Mutating an antibody Fv against the sulfur carrier protein ThiS

The Fv covers the last strand of bacterial ThiS, the glycine-rich tail that follows it, and a neighbouring patch of hydrophobic and charged side chains. Every structure here is a model, and every effect on binding comes from computation rather than experiment.

Target: MNATVNGESIELPEGLTVATLLRHLGVRAERVAVERNGQVVKKVRHAEEQVSAGDVLEIVTFVGGG

Starting Fv: VH: QVQLVQSGAEVKKPGSSVKVSCKASGGNFKYFVISWVRQAPGQGLEWMGWILASFGALNYAQKFQGRVIITADESSNTAYMELNSLKSEDTAVYYCAKGQEGKVTRGYRELGLDFEIWGQGTMVTVSS VL: DIVLTQTPLSLPVSLGDQASISCRSSQSLLDSDGGTYLHWYLQKPGQSPKLLIYKVSNRFSGVPDRFSGSGSGTDFTLKISRVEAEDLGVYFCSQVSSDLTITFGAGTKLELK

Predicted structure:
């Protein structure tokens, strides 16, 4: 399935949650913020929030600058 | 070069509200993390909350939950902090600040909460 | 909330002295990702704070190499090898917790004797 992540179309496996999407992308879950279709997905919901075809996601990590 | 310019000083009565603006120039405002930090006269720094400008308020300090509303308007490159139910102890300089930006990688963007750019500050005086 | 305790609160110096400022946290700042998100700022009189050191020991762009940061776990130190007049002001440490909340130390005022 295809979803847009930070403005880029990415082909993803079916059946991902936000938590498993983060793992698929190699993103560490501890310092992350996710918005799905214009709505913030709170960290406690990452394991439950499902990713669907056509979703628009914004993913950022707070690991500092440099 | 990124700059943050804040709205002017305000004098408020107890029980009222204040809304401070923080206009950004330079850079890509969509991915700016804007924090609000205040400093009472002669005191230290107190973090209030931050917003990732591309979407709604993301995190508030517990002390300010229910009184503070942080927003951003991408069309004007401006972040706002609204503090309600003002008290005399809310008299302070209010700063906006932007964290550093890190790597952009396929599927995600690295951002910091190490404040590299600060606004000039906005004095808010609450007096009866 | 994670409490940061800075010592001393006031540090009188002569120009050319070495200076050392301590920041101690109420719990370890070592994140499960292996990072430590402790930062140092300087606020000169009448100015906004400015970033000096990020993630314990990284000097921010334009910060002179007389500034250095070190530490781990709960104990962190900012050092100035030779104090100059432009270094006077209040130094703050800050931390970013795993839930992305921020606290500051109370500040250390570096001032002339």

H: and L: mark the binder's heavy and light chains, and unprefixed residues belong to ThiS. Numbering is sequential along each chain. Each variant is built on and compared with the template, meaning the best design so far.

1. H:L52I and H:E110V change a leucine that grazes Val60 and a glutamate resting against Val63. With both, the binder is expected to bind about as tightly, so the template stays. H:Ile52 reaches Phe62 and H:Val110 still meets Val63, while H:Val33 loses Phe62. The gains and losses may simply cancel.

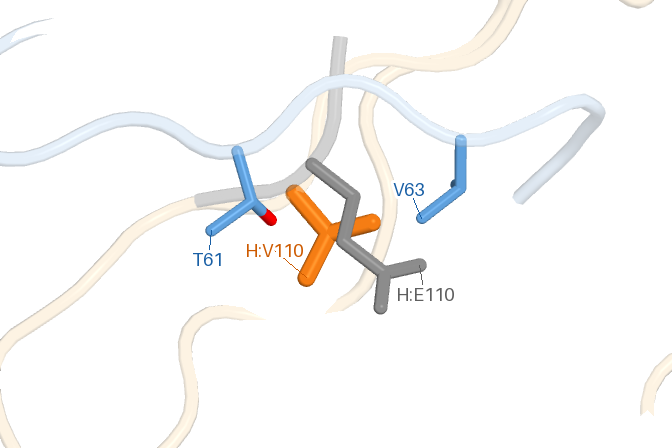
H:E110V beside Thr61 and Val63, with the old side chain gray, the new one orange and target residues blue. Dashes in these pictures mark polar contacts in a single prediction; some don't hold up in repeat predictions, and the text doesn't count them.

2. H:R109A and H:L113G trim two CDR-H3 residues. H:Arg109 pairs backbone to backbone with Ile59 and Thr61, and H:Leu113 lies against Phe62. The prediction is a worse binder, and the pair is dropped. The model cannot place this variant reliably, so its contacts are unknown and neither mutation can be singled out.

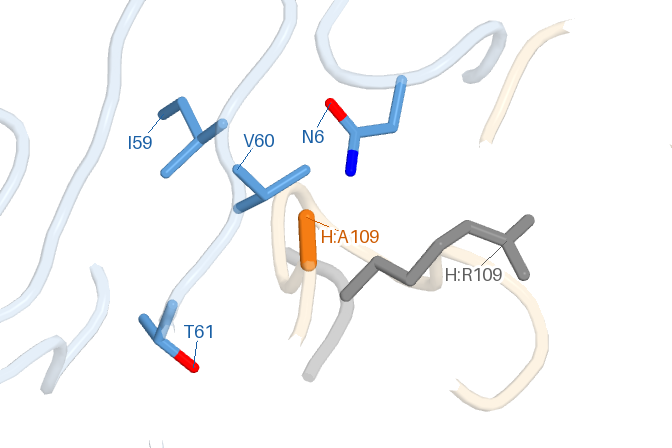
H:R109A near Asn6, Ile59, Val60 and Thr61, with the variant overlaid on the template's pose.

3. L:S32A removes a CDR-L1 hydroxyl, from a serine that hydrogen-bonds to Glu30 and, through a backbone bond, to Arg28. The mutation is predicted to strengthen binding and joins the template. The alanine only brushes Arg28, but L:Asp33 gains a salt bridge to Arg31 and H:Leu52 meets Phe62. The benefit probably comes from the interface resettling, although H:Lys30 loses its salt bridge to Glu58.

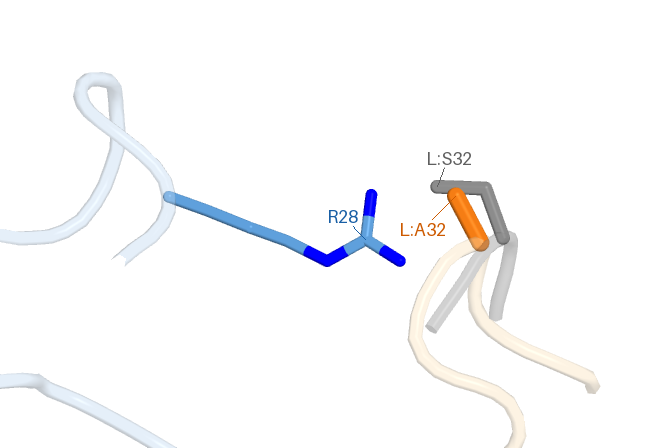
L:S32A beside Arg28, with the earlier binder overlaid on the variant's pose.

4. H:Q100R lengthens and charges a residue that just reaches the terminal Gly66. Carrying it, the binder is modelled to bind better, and this becomes the template. The arginine hardly touches Gly66 either, so local contacts do not explain the gain. Elsewhere, H:Phe55 adds Val34, H:Ala57 meets Phe62, and H:Leu113 forms a backbone bond with Val63.

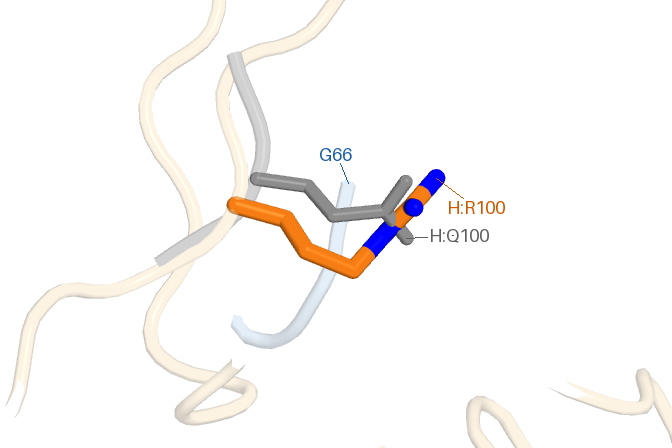
H:Q100R next to Gly66.

5. H:S54R replaces a small CDR-H2 residue in slight contact with Glu35 and Val40. When it enters the template, predicted binding weakens, and it is not kept. The arginine does pack against Glu35 and form a salt bridge. Perhaps that does not repay the cost of desolvating and immobilising a long side chain.

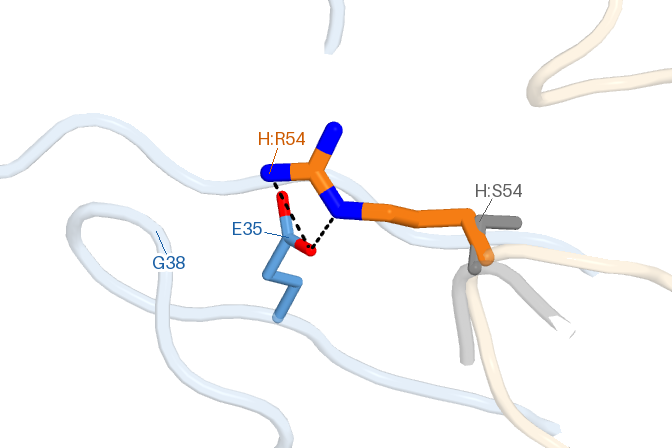
H:S54R with Glu35 and Gly38.

6. H:R106W and L:V96N alter an arginine salt-bridged to Glu8 and a valine sitting against Gly64. With these, the binder is expected to bind far less tightly, so both are discarded. The tryptophan spreads over Glu8, Ile10 and Leu25, and the asparagine hydrogen-bonds to the backbone of Val63 and Gly65. However, the salt bridge is gone and H:Asp114 lets go of the tail. Either mutation could be responsible.

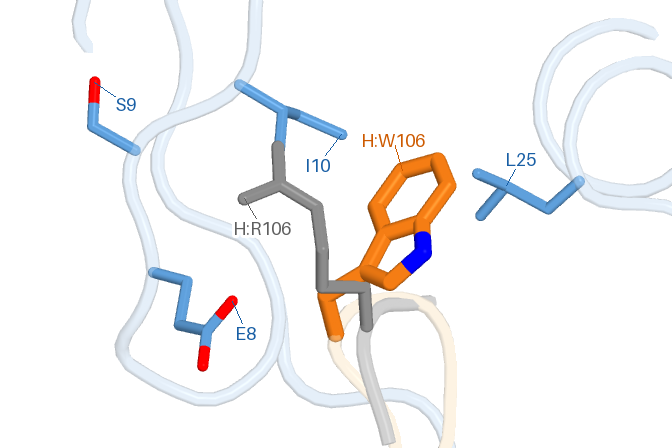
H:R106W with Glu8, Ser9, Ile10 and Leu25.

7. H:R106D, on its own, reverses the charge of that same partner of Glu8. The forecast is a much worse binder, and the arginine stays. The aspartate only skims Leu25, and H:Asp114 loses its hydrogen bond to Gly66. Both replacements at this position give up the salt bridge, which suggests that a positive charge suits the area around Glu8.

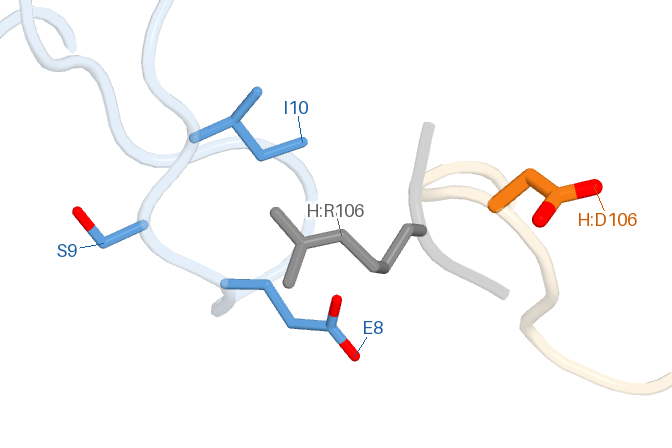
H:R106D with Glu8, Ser9 and Ile10.

8. H:L111T changes the leucine that lies on Val60 and Phe62 while its backbone bonds to Thr61 and Val63. It is predicted to weaken binding greatly and is set aside. Threonine keeps all those partners, though H:Ala57 loses Phe62. A shorter, more polar side chain probably buries this hydrophobic patch less well, even while touching the same residues.

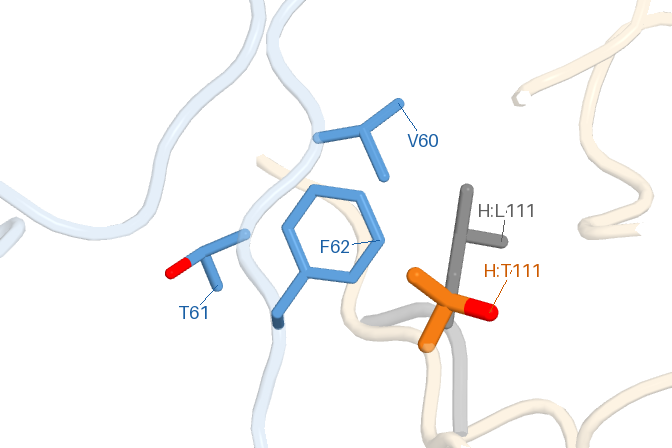
H:L111T against Val60, Thr61 and Phe62.

9. H:F55L and H:L113S shrink two hydrophobic residues. H:Phe55 covers Ala33, Val34, Glu35, Glu58 and Val60, and H:Leu113 has its backbone bond to Val63. Carrying both, the binder is computed to bind far worse than the template, which stands. No trustworthy pose emerges, so lost aromatic packing is a plausible cause but only a guess.

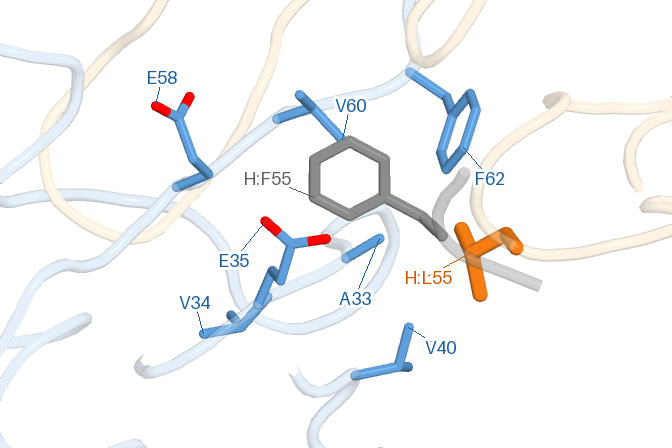
H:F55L among Ala33, Val34, Glu35, Val40, Glu58, Val60 and Phe62, with the variant overlaid on the template's pose.

10. L:Y37N and L:L100E replace a tyrosine lying along Gly64 and Gly65 and a leucine touching Arg31 and Phe62. Introducing them weakens modelled binding, and neither is retained. The asparagine hydrogen-bonds to the Val63 backbone, and the glutamate forms a salt bridge with Arg31 while still touching Phe62. These polar bonds may be a poor trade for packing on the tail and a nonpolar neighbour for Phe62.

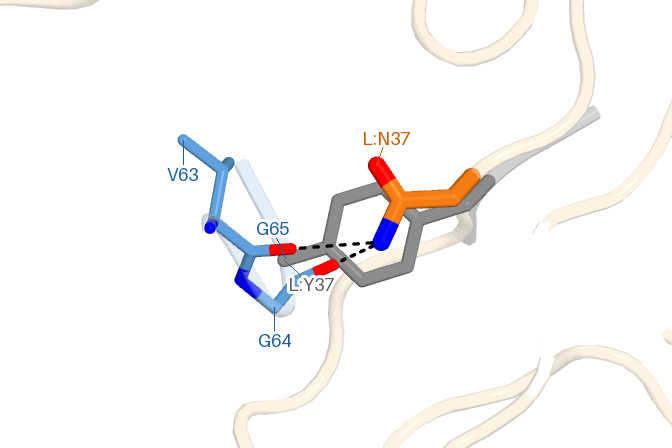
L:Y37N beside Val63, Gly64 and Gly65.

11. H:F55W enlarges the ring over Ala33 to Glu35, Glu58 and Val60, while H:T105D charges a residue with no stable target contact. With the pair, the binder is expected to bind much less tightly, and the template is unchanged. Tryptophan covers the same residues and the aspartate finds no steady partner, but the L:Asp33 salt bridge to Arg31 disappears. The larger ring might shift the pose, or the acid might be unwelcome on a loop that passes Glu8.

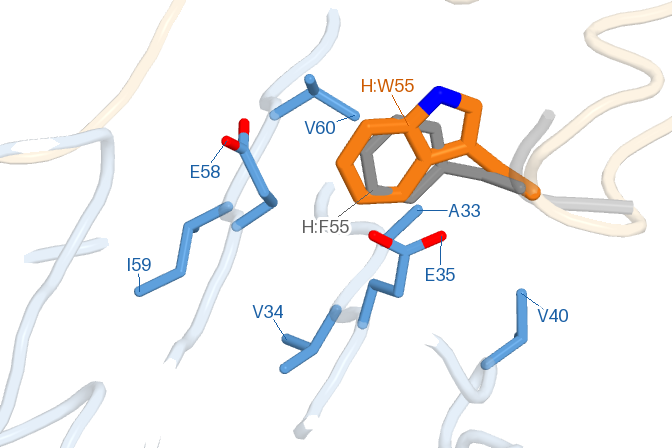
H:F55W among Ala33, Val34, Glu35, Val40, Glu58, Ile59 and Val60.

12. H:L113P puts proline where the leucine's backbone bonds to Val63. The model gives a worse binder, so leucine stays. The bond is lost, and both H:Val33 and H:Leu111 come off Phe62. Proline lacks an amide hydrogen and restricts the backbone, so it may distort the loop. Glycine and serine here also appeared in variants predicted to be weaker, though alongside other mutations.

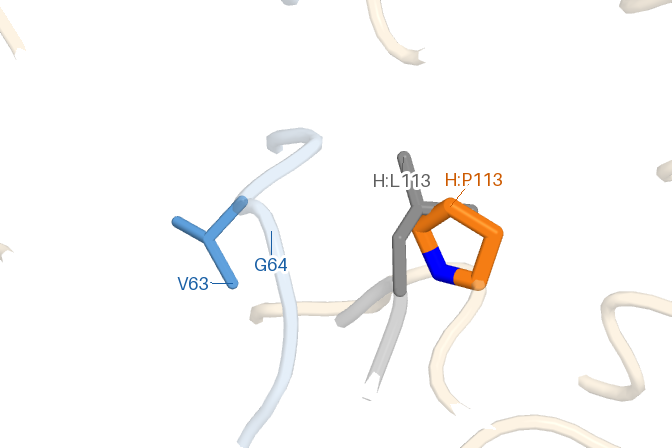
H:L113P beside Val63 and Gly64.

13. H:L52Q and H:Y108Q replace a leucine on Phe62 and a tyrosine on Val27, Ile59 and Thr61. Together they are predicted to strengthen binding, and both enter the template. H:Gln52 still lies on Phe62, whereas H:Gln108 only grazes Asn6. Meanwhile H:Arg109 gains Val60 and H:Arg100 hydrogen-bonds to the Gly66 backbone. Losing the bulky ring may let CDR-H3 settle closer, but the credit cannot be divided.

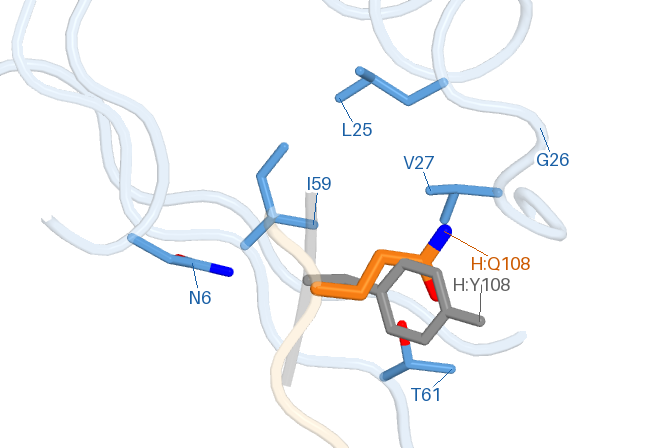
H:Y108Q near Asn6, Leu25, Val27, Ile59 and Thr61.

14. H:G56E adds a side chain where there is no lasting contact, and H:R100M replaces the arginine that touches and hydrogen-bonds to Gly66. Carrying these, the binder is modelled to bind better, giving a new template. H:Glu56 reaches Val40, and H:Met100, L:Tyr54 and L:Lys55 pack around Gly66. Added packing may outweigh the lost hydrogen bonds to Gly66, and a positive charge at H:100 appears dispensable.

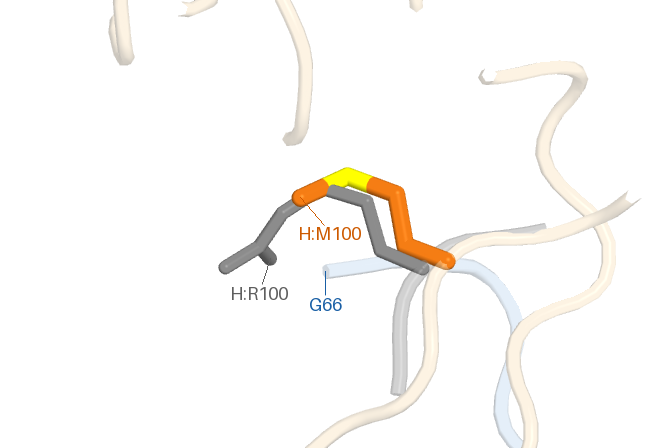
H:R100M next to Gly66.

15. H:S54V and H:R109I change the serine near Glu35 and Val40 and the arginine that lies on Val60 and pairs with the Ile59 and Thr61 backbone. When they are introduced, predicted binding falls sharply, and both are dropped. The valine still makes little contact. The isoleucine packs on Asn6 and Val60 and keeps the bond to Thr61, but loses the one to Ile59. Frayed strand pairing is a possible cause, though the valine may contribute.

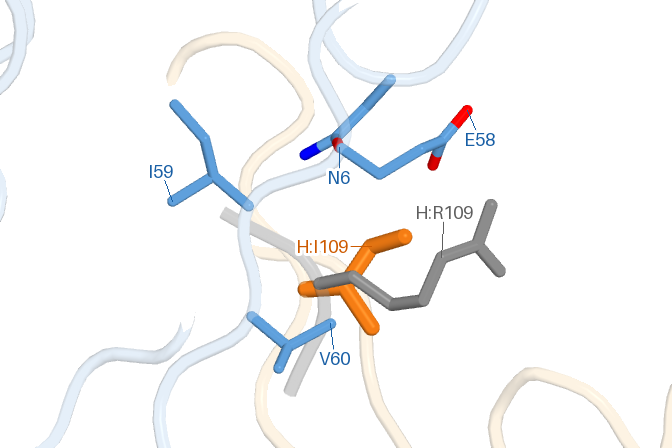
H:R109I with Asn6, Glu58, Ile59 and Val60.

16. H:Y31A removes a CDR-H1 tyrosine that hydrogen-bonds to Glu58. With it, the binder is expected to bind less tightly, so the tyrosine remains. Alanine makes no steady contact, and the neighbouring H:Lys30 loses its salt bridge to Glu35. The tyrosine probably helps hold this loop against the acidic patch.

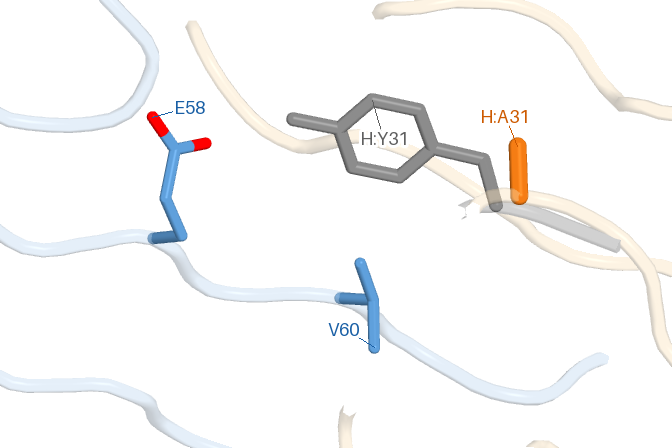
H:Y31A near Glu58 and Val60.

The best design overall is variant 14, which differs from the start by H:L52Q, H:G56E, H:Q100M, H:Y108Q and L:S32A. It is predicted to bind far better than the starting Fv, and its interface is modelled with confidence.

Final Fv: VH: QVQLVQSGAEVKKPGSSVKVSCKASGGNFKYFVISWVRQAPGQGLEWMGWIQASFEALNYAQKFQGRVIITADESSNTAYMELNSLKSEDTAVYYCAKGMEGKVTRGQRELGLDFEIWGQGTMVTVSS VL: DIVLTQTPLSLPVSLGDQASISCRSSQSLLDADGGTYLHWYLQKPGQSPKLLIYKVSNRFSGVPDRFSGSGSGTDFTLKISRVEAEDLGVYFCSQVSSDLTITFGAGTKLELK

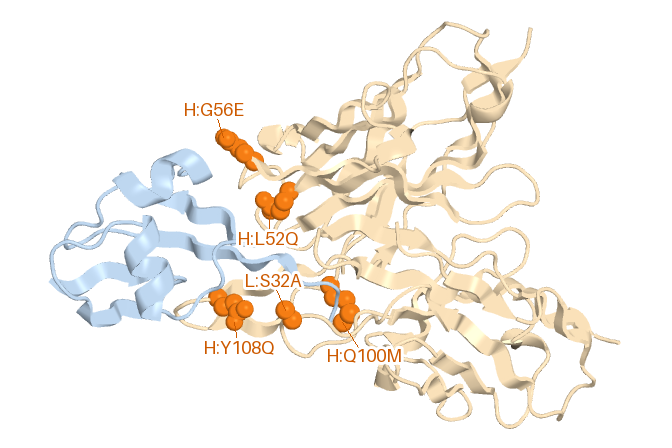
The final complex, with ThiS pale blue, the binder pale orange and the side chains that differ from the start as orange spheres.

Against ThiS, the predictions favor a CDR-H3 that pairs with the backbone of Ile59, Thr61 and Val63 through H:Arg109, H:Leu111 and H:Leu113. They favor hydrophobic cover for Val60 and Phe62, especially leucine at H:111, with H:Phe55 alongside and H:Trp50 and L:Leu100 around Phe62. The glycine tail is held by packing from H:Met100, L:Tyr37 and L:Tyr54, and by a hydrogen bond from H:Asp114. At the edges, the preferred design has tyrosine at H:31 for Glu58, light-chain aspartates for Arg31, and arginine at H:106, although that arginine ends up resting on Ile10 rather than bridging to Glu8.

The predictions argue against threonine at H:111, proline at H:113, aspartate at H:106, arginine at H:54 and alanine at H:31. Changes at H:55 and H:109 also look risky, though they were only tried in pairs. A new salt bridge or hydrogen bond is not enough to expect tighter binding, particularly when it costs backbone pairing or packing elsewhere.